Client: The target is a GIY-YIG nuclease family protein from the Bacteroidota/Chlorobiota group: MNFVYVLKSQQDGKRYIGLTNNLEKRLRQHNSGKVKSTKNRRPFSLVYYEEFEDRSEAAQREKFFKTGKGREFLNNKLMVL
The starting nanobody is: QVQLQESGGGSVQAGGSLTLSCAASGYTDDKYELGWFRQAPGKENEGVAAILILFGSPTYADSVKGRFTISRDNAKDTVYLRMNSLKPEDTAIYYCASRDLSVTHGDGPIYWGQGTQVTVSS

Co-folded model of the target and the binder:
Amino acid sequence: MNFVYVLKSQQDGKRYIGLTNNLEKRLRQHNSGKVKSTKNRRPFSLVYYEEFEDRSEAAQREKFFKTGKGREFLNNKLMVL
Amino acid sequence: QVQLQESGGGSVQAGGSLTLSCAASGYTDDKYELGWFRQAPGKENEGVAAILILFGSPTYADSVKGRFTISRDNAKDTVYLRMNSLKPEDTAIYYCASRDLSVTHGDGPIYWGQGTQVTVSS
Repeated sequence: MNFVYVLKSQQDGKRYIGLTNNLEKRLRQHNSGKVKSTKNRRPFSLVYYEEFEDRSEAAQREKFFKTGKGREFLNNKLMVL
Repeated sequence: QVQLQESGGGSVQAGGSLTLSCAASGYTDDKYELGWFRQAPGKENEGVAAILILFGSPTYADSVKGRFTISRDNAKDTVYLRMNSLKPEDTAIYYCASRDLSVTHGDGPIYWGQGTQVTVSS
């Protein structure tokens, strides 16, 4: 199972978008400082995810969330902005 | 069919505390989000706090951060909103809401409770 996930930094309030096959482990990696790109933005909250059986579909969805239209979609789906 | 039942609303003086509960039934797994919205008289509905049930991951609006805590029980079918340091501005109808996250591309329906009144007097 592939997960496209959205984190919110509690430090700067901005989103992070990623793809993983183990969301619980990946969230721990982000919050323990093991991910260089997010180390200085900790802690993170997981605010949204979508599941995919197909990794290619998950990769396309990850790219979509990184676009302006993808940000609009997320703004409409998130309960708390 | 998903149903949401709120409880715990009431009246309190400023600086006081209340805990709201939302019991969810009808989900067959933990792949959903529960949250709280509120609507004060003459104001737009606003998201207050939400939690992803499977991971226990909370999110808060800036206006309540540090004062409110959302949590889930061990059975993962009930969510609590503990509201501390209440202000008159927190007076509103509080609605529990849920979104099914097991539906592809976020197309799951949103379910709403009936609401519970919170009144904070000065």
Where does it sit?

Consultant: A prediction model supplies every structure and outcome here; nothing is measured. Numbering is sequential along each chain, not by antibody convention. The site spans the target's strand from Ser45 to Glu51, helical residues including Leu23, Glu24 and Lys77, and the loop bearing Met79. The nanobody mainly uses CDR2 and CDR3, while its CDR1 Lys31 forms a salt bridge with target Glu51.

Client: Can Glu33Thr + Thr104Ile + His105Ser be regarded as beneficial?

Consultant: No, it is predicted to be detrimental. In CDR3, Ser105 loses histidine's packing against target Phe52 and Arg61, and position 104 still finds no steady partner. In CDR1, Thr33 only grazes target Met79, which glutamate rested against. A new hydrogen bond from binder Ser57 to target Leu46's backbone apparently cannot compensate.

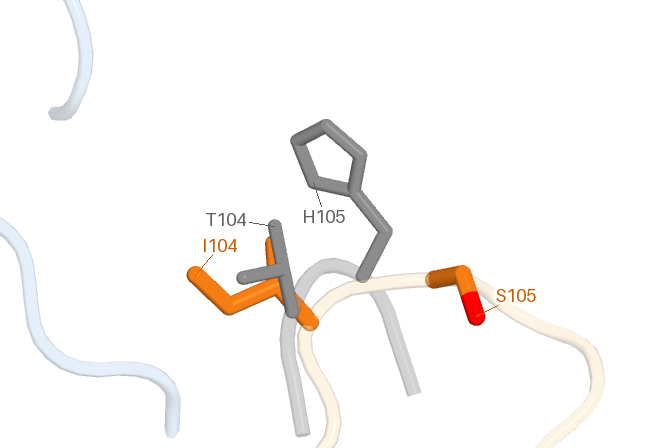
His105Ser and Thr104Ile, with no target residue in range; close-ups show old side chains gray, new ones orange and target residues blue. Here and below, any dashes link polar atoms that lie close in one sampled model; only those that persist from model to model count as bonds in the text.

Client: Summarise the consequence of Gly35Ser + Ala97Val + Arg99Tyr.

Consultant: Greatly reduced predicted binding, with no reliable pose. The mutant enlarges two small residues near target Met79 and replaces CDR3's Arg99, which hydrogen-bonds to target Lys77's backbone. The causes cannot be separated.

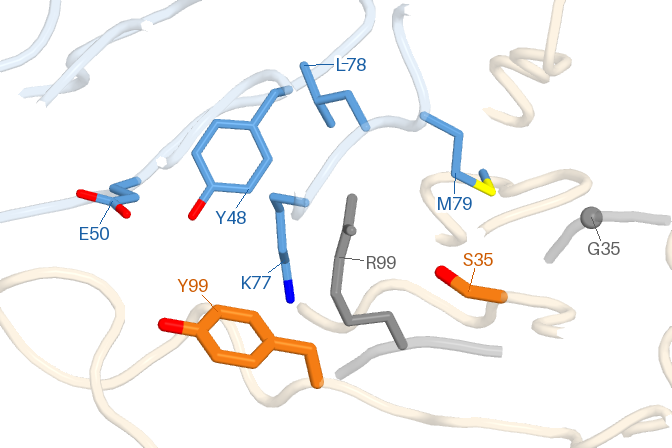
Arg99Tyr and Gly35Ser with target Tyr48, Lys77 and Met79.

Client: Should I expect Glu33Tyr + Leu52Phe + Ser57Thr to change binding?

Consultant: Yes, expect it to be much worse; the model cannot place this mutant confidently. CDR2's Leu52 nestles against target Leu46, Val47 and Tyr49, with binder Ser57 also on Leu46. All three swaps add bulk, so crowding is plausible.

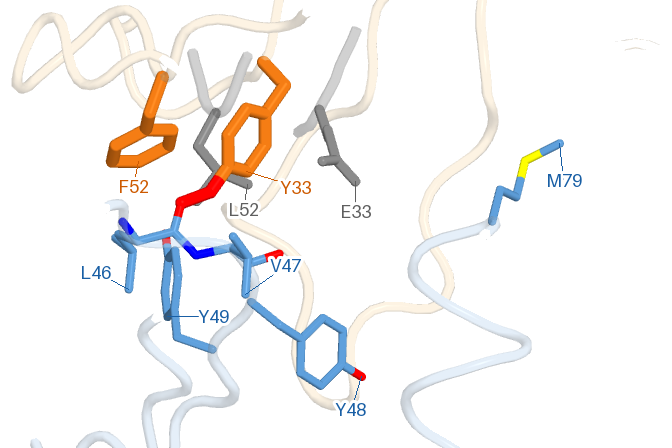
Leu52Phe and Glu33Tyr with target Leu46 to Tyr49 and Met79.

Client: Does Leu101Lys improve binding?

Consultant: No, predicted binding worsens. CDR3's Leu101 lies against target Tyr48 and Tyr49. Lysine keeps Tyr49 and hydrogen-bonds to its backbone, but leaves Tyr48. The pose shifts, making some new contacts while breaking binder Lys31's salt bridge. Those rings probably prefer a hydrophobic partner.

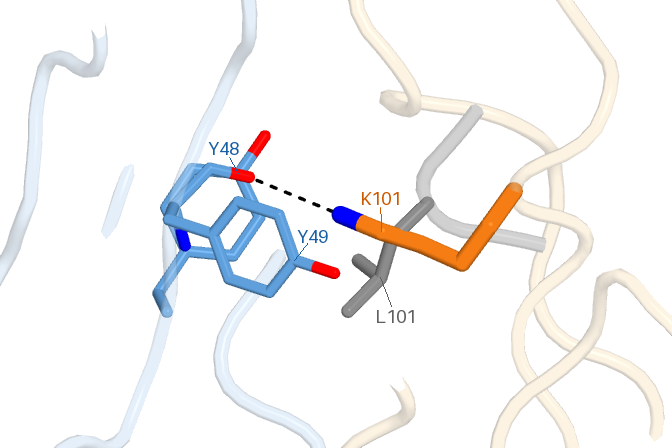
Leu101Lys with target Tyr48 and Tyr49.

Client: Imagine the running best with Leu52Glu + Thr59Ile + Ser98Leu. How would affinity compare?

Consultant: Far lower, as modelled, and no dependable pose emerges. Glu52 would put a charge against the target's hydrophobic strand, a likely penalty. But the binder also changes Thr59, which rests on target Val47 and Val80, and Ser98, near target Met79.

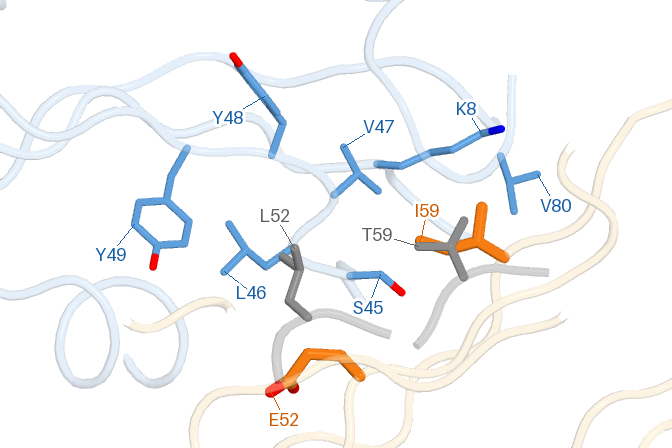
Thr59Ile and Leu52Glu with target Ser45 to Tyr49 and Val80.

Client: Is Gly35Lys + Ala97Gly + Arg99Tyr an improvement?

Consultant: No, it is a predicted step backward. Binder Lys35 now hydrogen-bonds to target Lys77's backbone, as Arg99 did, while Tyr99 leans on target Tyr48 and Lys77. Binder Gly97 and Ala50 lose touch with target Met79, which may outweigh the gains.

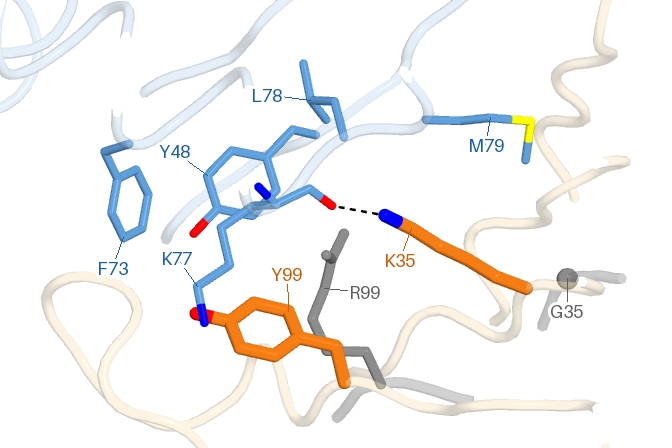
Arg99Tyr and Gly35Lys with target Tyr48, Lys77 and Met79.

Client: Is Phe55Leu + Leu101Ile + Gly106Glu beneficial?

Consultant: No, it is predicted to be highly detrimental, leaving the pose uncertain. Three contact points change together: CDR2's Phe55 on target Leu23, Glu24, Leu46 and Tyr49; Leu101 on the target tyrosines; and Gly106, whose backbone bonds to target Lys77.

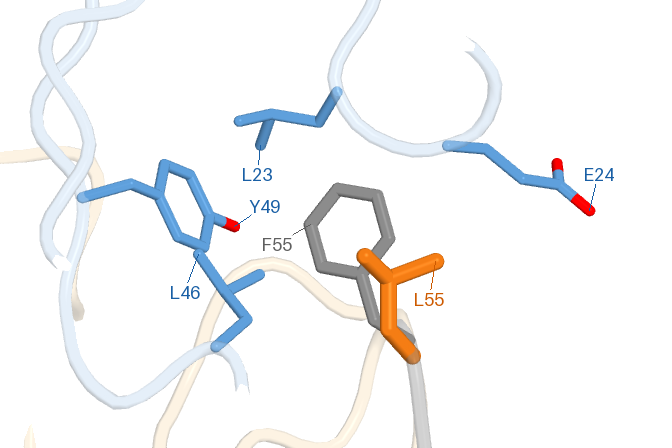
Phe55Leu with target Leu23, Glu24, Leu46 and Tyr49.

Client: What is the consequence of Glu33Thr + His105Ser + Gly106Leu?

Consultant: Enhanced predicted binding, making this the running best. Leu106 gives CDR3 a hydrophobic side chain against target Phe73 and Asn76. The backbones of binder Ser105 and Val103 now bond to target Lys77, binder Thr104 meets target Glu50, and binder Ser57 bonds to target Leu46's backbone. The first mutant shared two of these swaps, which points toward Leu106, though that mutant also carried Thr104Ile.

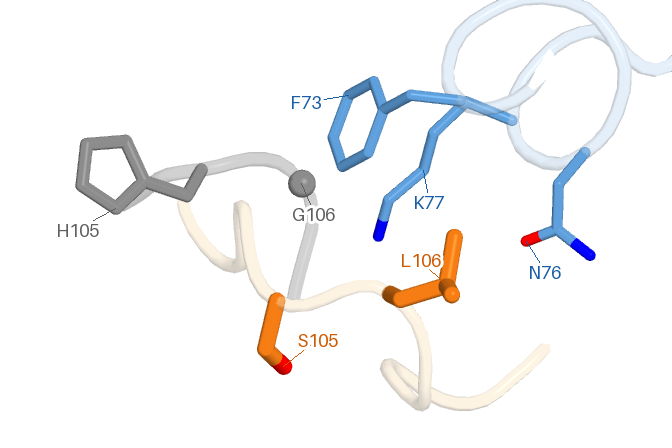
His105Ser and Gly106Leu with target Phe73, Asn76 and Lys77.

Client: Would Phe55Leu alone leave binding intact or change it?

Consultant: Change it for the better, by prediction, so it carries forward. Leucine keeps phenylalanine's contacts with target Leu23, Glu24 and Leu46, and binder Leu52 additionally reaches target Tyr48. The smaller hydrophobe may let CDR2 settle more snugly.

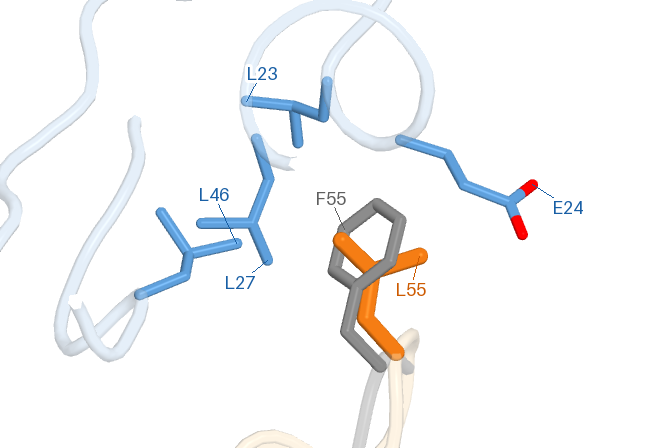
Phe55Leu with target Leu23, Glu24, Leu27 and Leu46.

Client: Does Leu34Pro + Leu54Val + Ser98Ala improve binding?

Consultant: No, it is predicted to be much worse, with no trustworthy pose. Valine shortens CDR2's Leu54, which rests on target Tyr49. Binder positions 34 and 98 merely brush target Met79, but proline could distort the nanobody's own backbone.

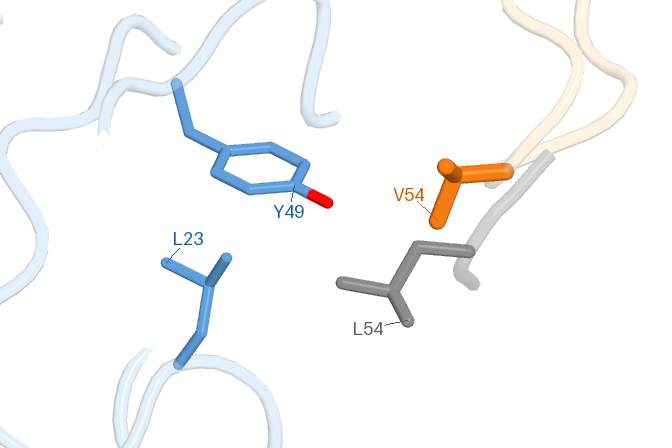
Leu54Val with target Leu23 and Tyr49.

Client: How would affinity compare with Asp30Gln + Leu34Phe + Arg99Glu?

Consultant: Far lower, the model suggests. Binder Glu99 replaces a like-charge pairing with a salt bridge to target Lys77, yet forfeits arginine's hydrogen bonds to the backbone of target Asn76 and Lys77. Binder Leu52 also loses target Val47 and Tyr48, while the swapped CDR1 residues contribute little contact. Those backbone bonds may matter more than charge matching.

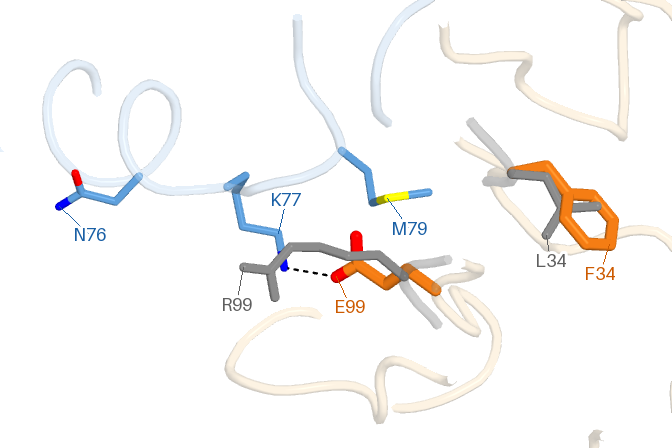
Arg99Glu and Leu34Phe with target Asn76, Lys77 and Met79.

Client: Is Leu101Ile an improvement over the running best?

Consultant: No, it is a large predicted step backward. Isoleucine still touches target Tyr48 and Tyr49, but packing is lost elsewhere: binder Lys31 on target Glu51, binder Leu52 on target Tyr48, and binder Thr59 on target Val80. Branching nearer the backbone may unseat the interface, and could also have hurt the earlier mutant containing this swap.

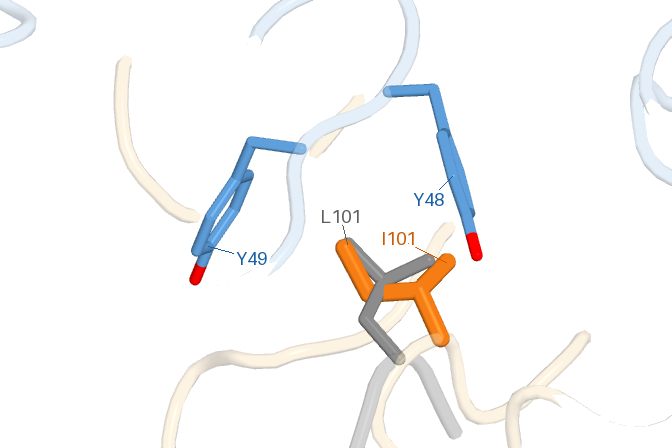
Leu101Ile with target Tyr48 and Tyr49.

Client: Can Leu34Met + Gly56Ser + Pro58Thr be regarded as beneficial?

Consultant: Yes, it is predicted to be beneficial and becomes the running best. The contacts don't explain why. Binder Met34 still only skims target Met79, Ser56 has no steady partner, and Thr58 retains proline's backbone bond to target Ser45. A few contacts even disappear, including binder Leu55's with target Leu46.

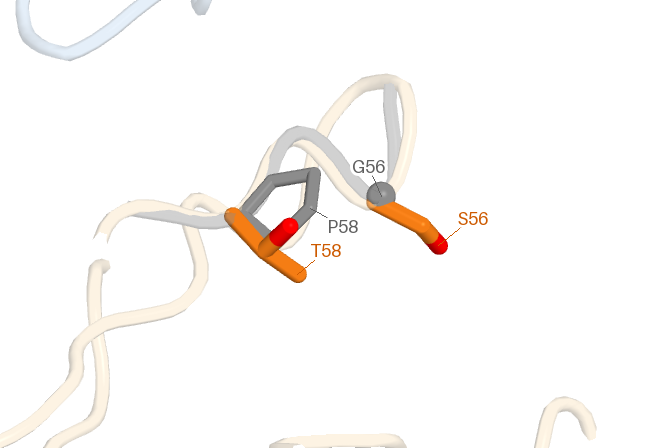
Pro58Thr and Gly56Ser, with no target residue close enough to draw.

Client: Summarise the effect of Thr58Ile + Ser98Trp + Arg99Pro.

Consultant: Sharply reduced predicted binding, without a credible pose. Pro99 cannot supply arginine's hydrogen bonds to the target backbone, and Trp98 adds bulk near target Met79. Either could disrupt CDR3, although CDR2's Thr58, beside target Ser45, changes too.

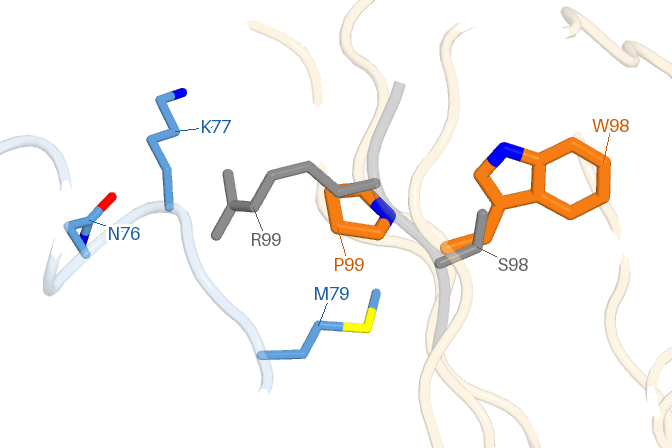
Arg99Pro and Ser98Trp with target Asn76, Lys77 and Met79.

Client: Should I expect Lys31Asn + Ser105Gly + Leu106Ser to leave binding intact?

Consultant: No, expect a large change for the worse. Binder Asn31 trades the salt bridge with target Glu51 for a hydrogen bond to target Tyr49. Ser106 takes over position 105's backbone bond to target Lys77, but gives up leucine's packing on target Phe73 and Asn76. Small polar groups seem poor replacements here.

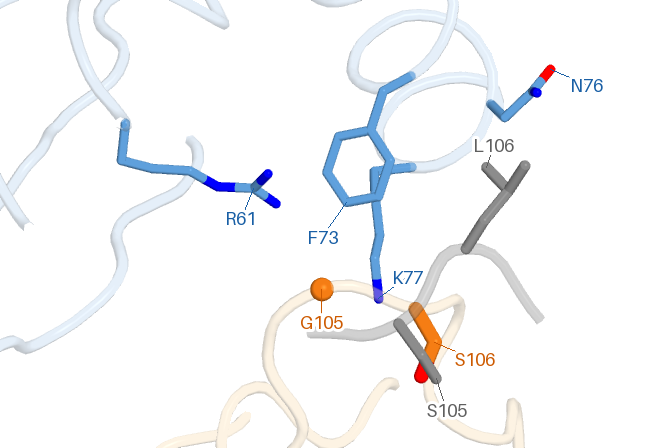
Leu106Ser and Ser105Gly with target Arg61, Phe73, Asn76 and Lys77.

Client: Does Lys31Arg + Val103Gln + Leu106Arg improve binding?

Consultant: No, modelled binding is worse. Binder Arg31 keeps the salt bridge, Gln103 bonds to target Glu51's backbone, and Arg106 forms a salt bridge with target Glu50. However, position 106 abandons target Phe73 and Asn76, and binder Thr104 and Ser105 lose their contacts. The added polar bonds apparently don't repay that.

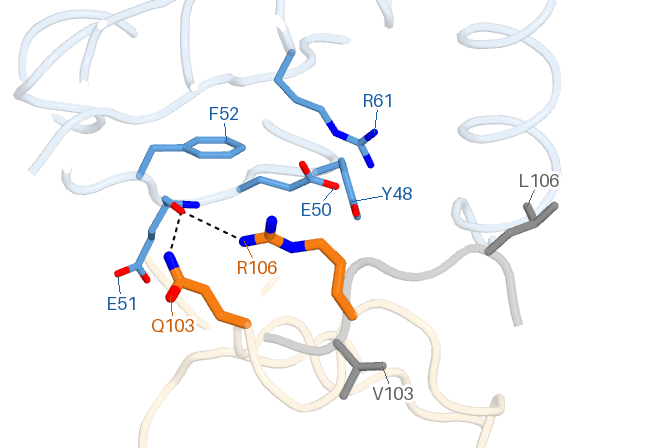
Leu106Arg and Val103Gln with target Glu50, Glu51 and Arg61.

Client: Imagine only Gly35Leu differs. How would affinity compare?

Consultant: Lower, by prediction. Binder Leu35 and Ile110 gain packing on target Met79, but binder Ala50 loses it. Binder Thr59 also leaves target Val47, and Arg99 loses its bond to target Asn76. Filling the space beside Met79 seems to displace existing contacts.

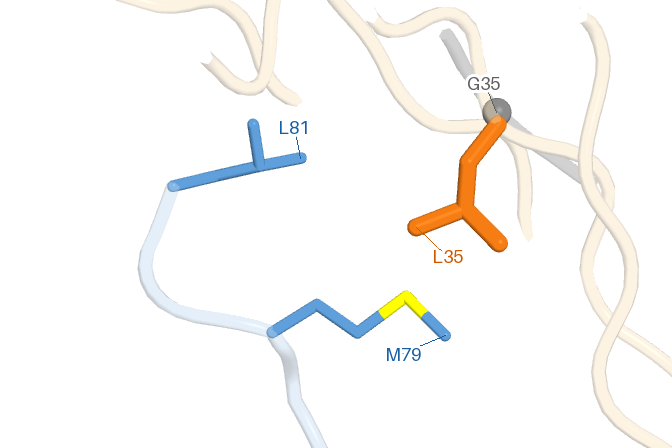
Gly35Leu with target Met79 and Leu81.

Client: Is Thr33Lys + Leu54Ile + Leu55Asn an improvement?

Consultant: No, it is a major predicted setback, and placement is unreliable. Asn55 removes the hydrophobe facing target Leu23, Ile54 reshapes the one on target Tyr49, and Lys33 brings charge near target Val47 and Met79. Any could contribute.

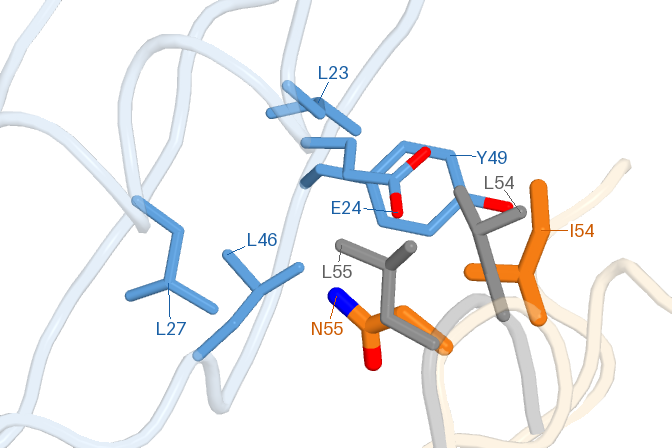
Leu55Asn and Leu54Ile with target Leu23, Glu24 and Tyr49.

Client: Is Leu52Arg beneficial?

Consultant: No, it is predicted to be severely detrimental; this swap alone leaves no convincing pose. Binder Leu52 contacts every target residue from Leu46 to Tyr49. A long, charged side chain probably cannot fit that largely hydrophobic surface.

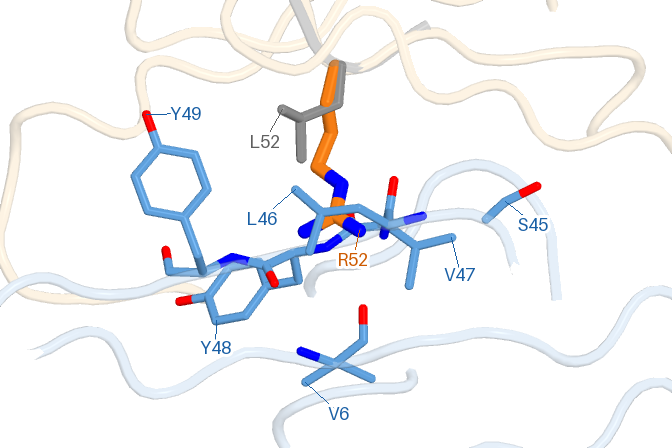
Leu52Arg with target Val6 and Ser45 to Tyr49.

Client: Which design is best overall?

Consultant: The one carrying Glu33Thr + Leu34Met + Phe55Leu + Gly56Ser + Pro58Thr + His105Ser + Gly106Leu. It is predicted to bind far better than the start, with a confidently modelled interface: QVQLQESGGGSVQAGGSLTLSCAASGYTDDKYTMGWFRQAPGKENEGVAAILILLSSTTYADSVKGRFTISRDNAKDTVYLRMNSLKPEDTAIYYCASRDLSVTSLDGPIYWGQGTQVTVSS

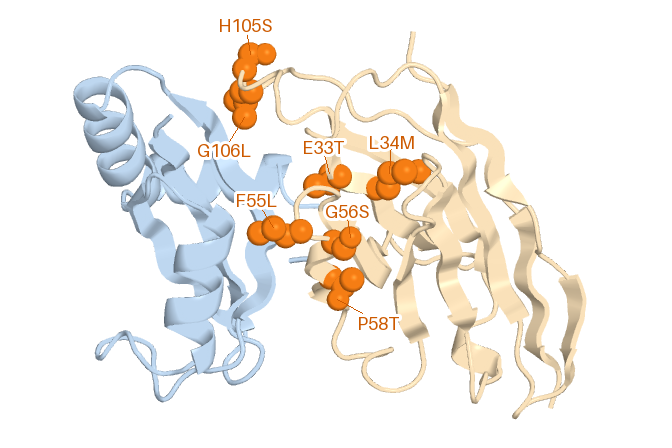
The final complex, target pale blue and binder pale orange, with side chains differing from the start as orange spheres.

Client: What does this target want from a binder?

Consultant: The predictions favor leucines at binder position 52, against the target's Leu46 to Tyr49 strand; at 101, against its Tyr48 and Tyr49; and at 55, against its Leu23 and Glu24. Leucine also looks suited to 106, against target Phe73 and Asn76, though that swap never appears alone.

With less direct evidence, they favor keeping binder Lys31 paired with target Glu51, Arg99 bonded to the backbone of target Asn76 and Lys77, and Leu54 on target Tyr49. They argue against charge at binder 52 or 101, isoleucine at 101, bulk at 35, and trading hydrophobic packing for extra polar bonds.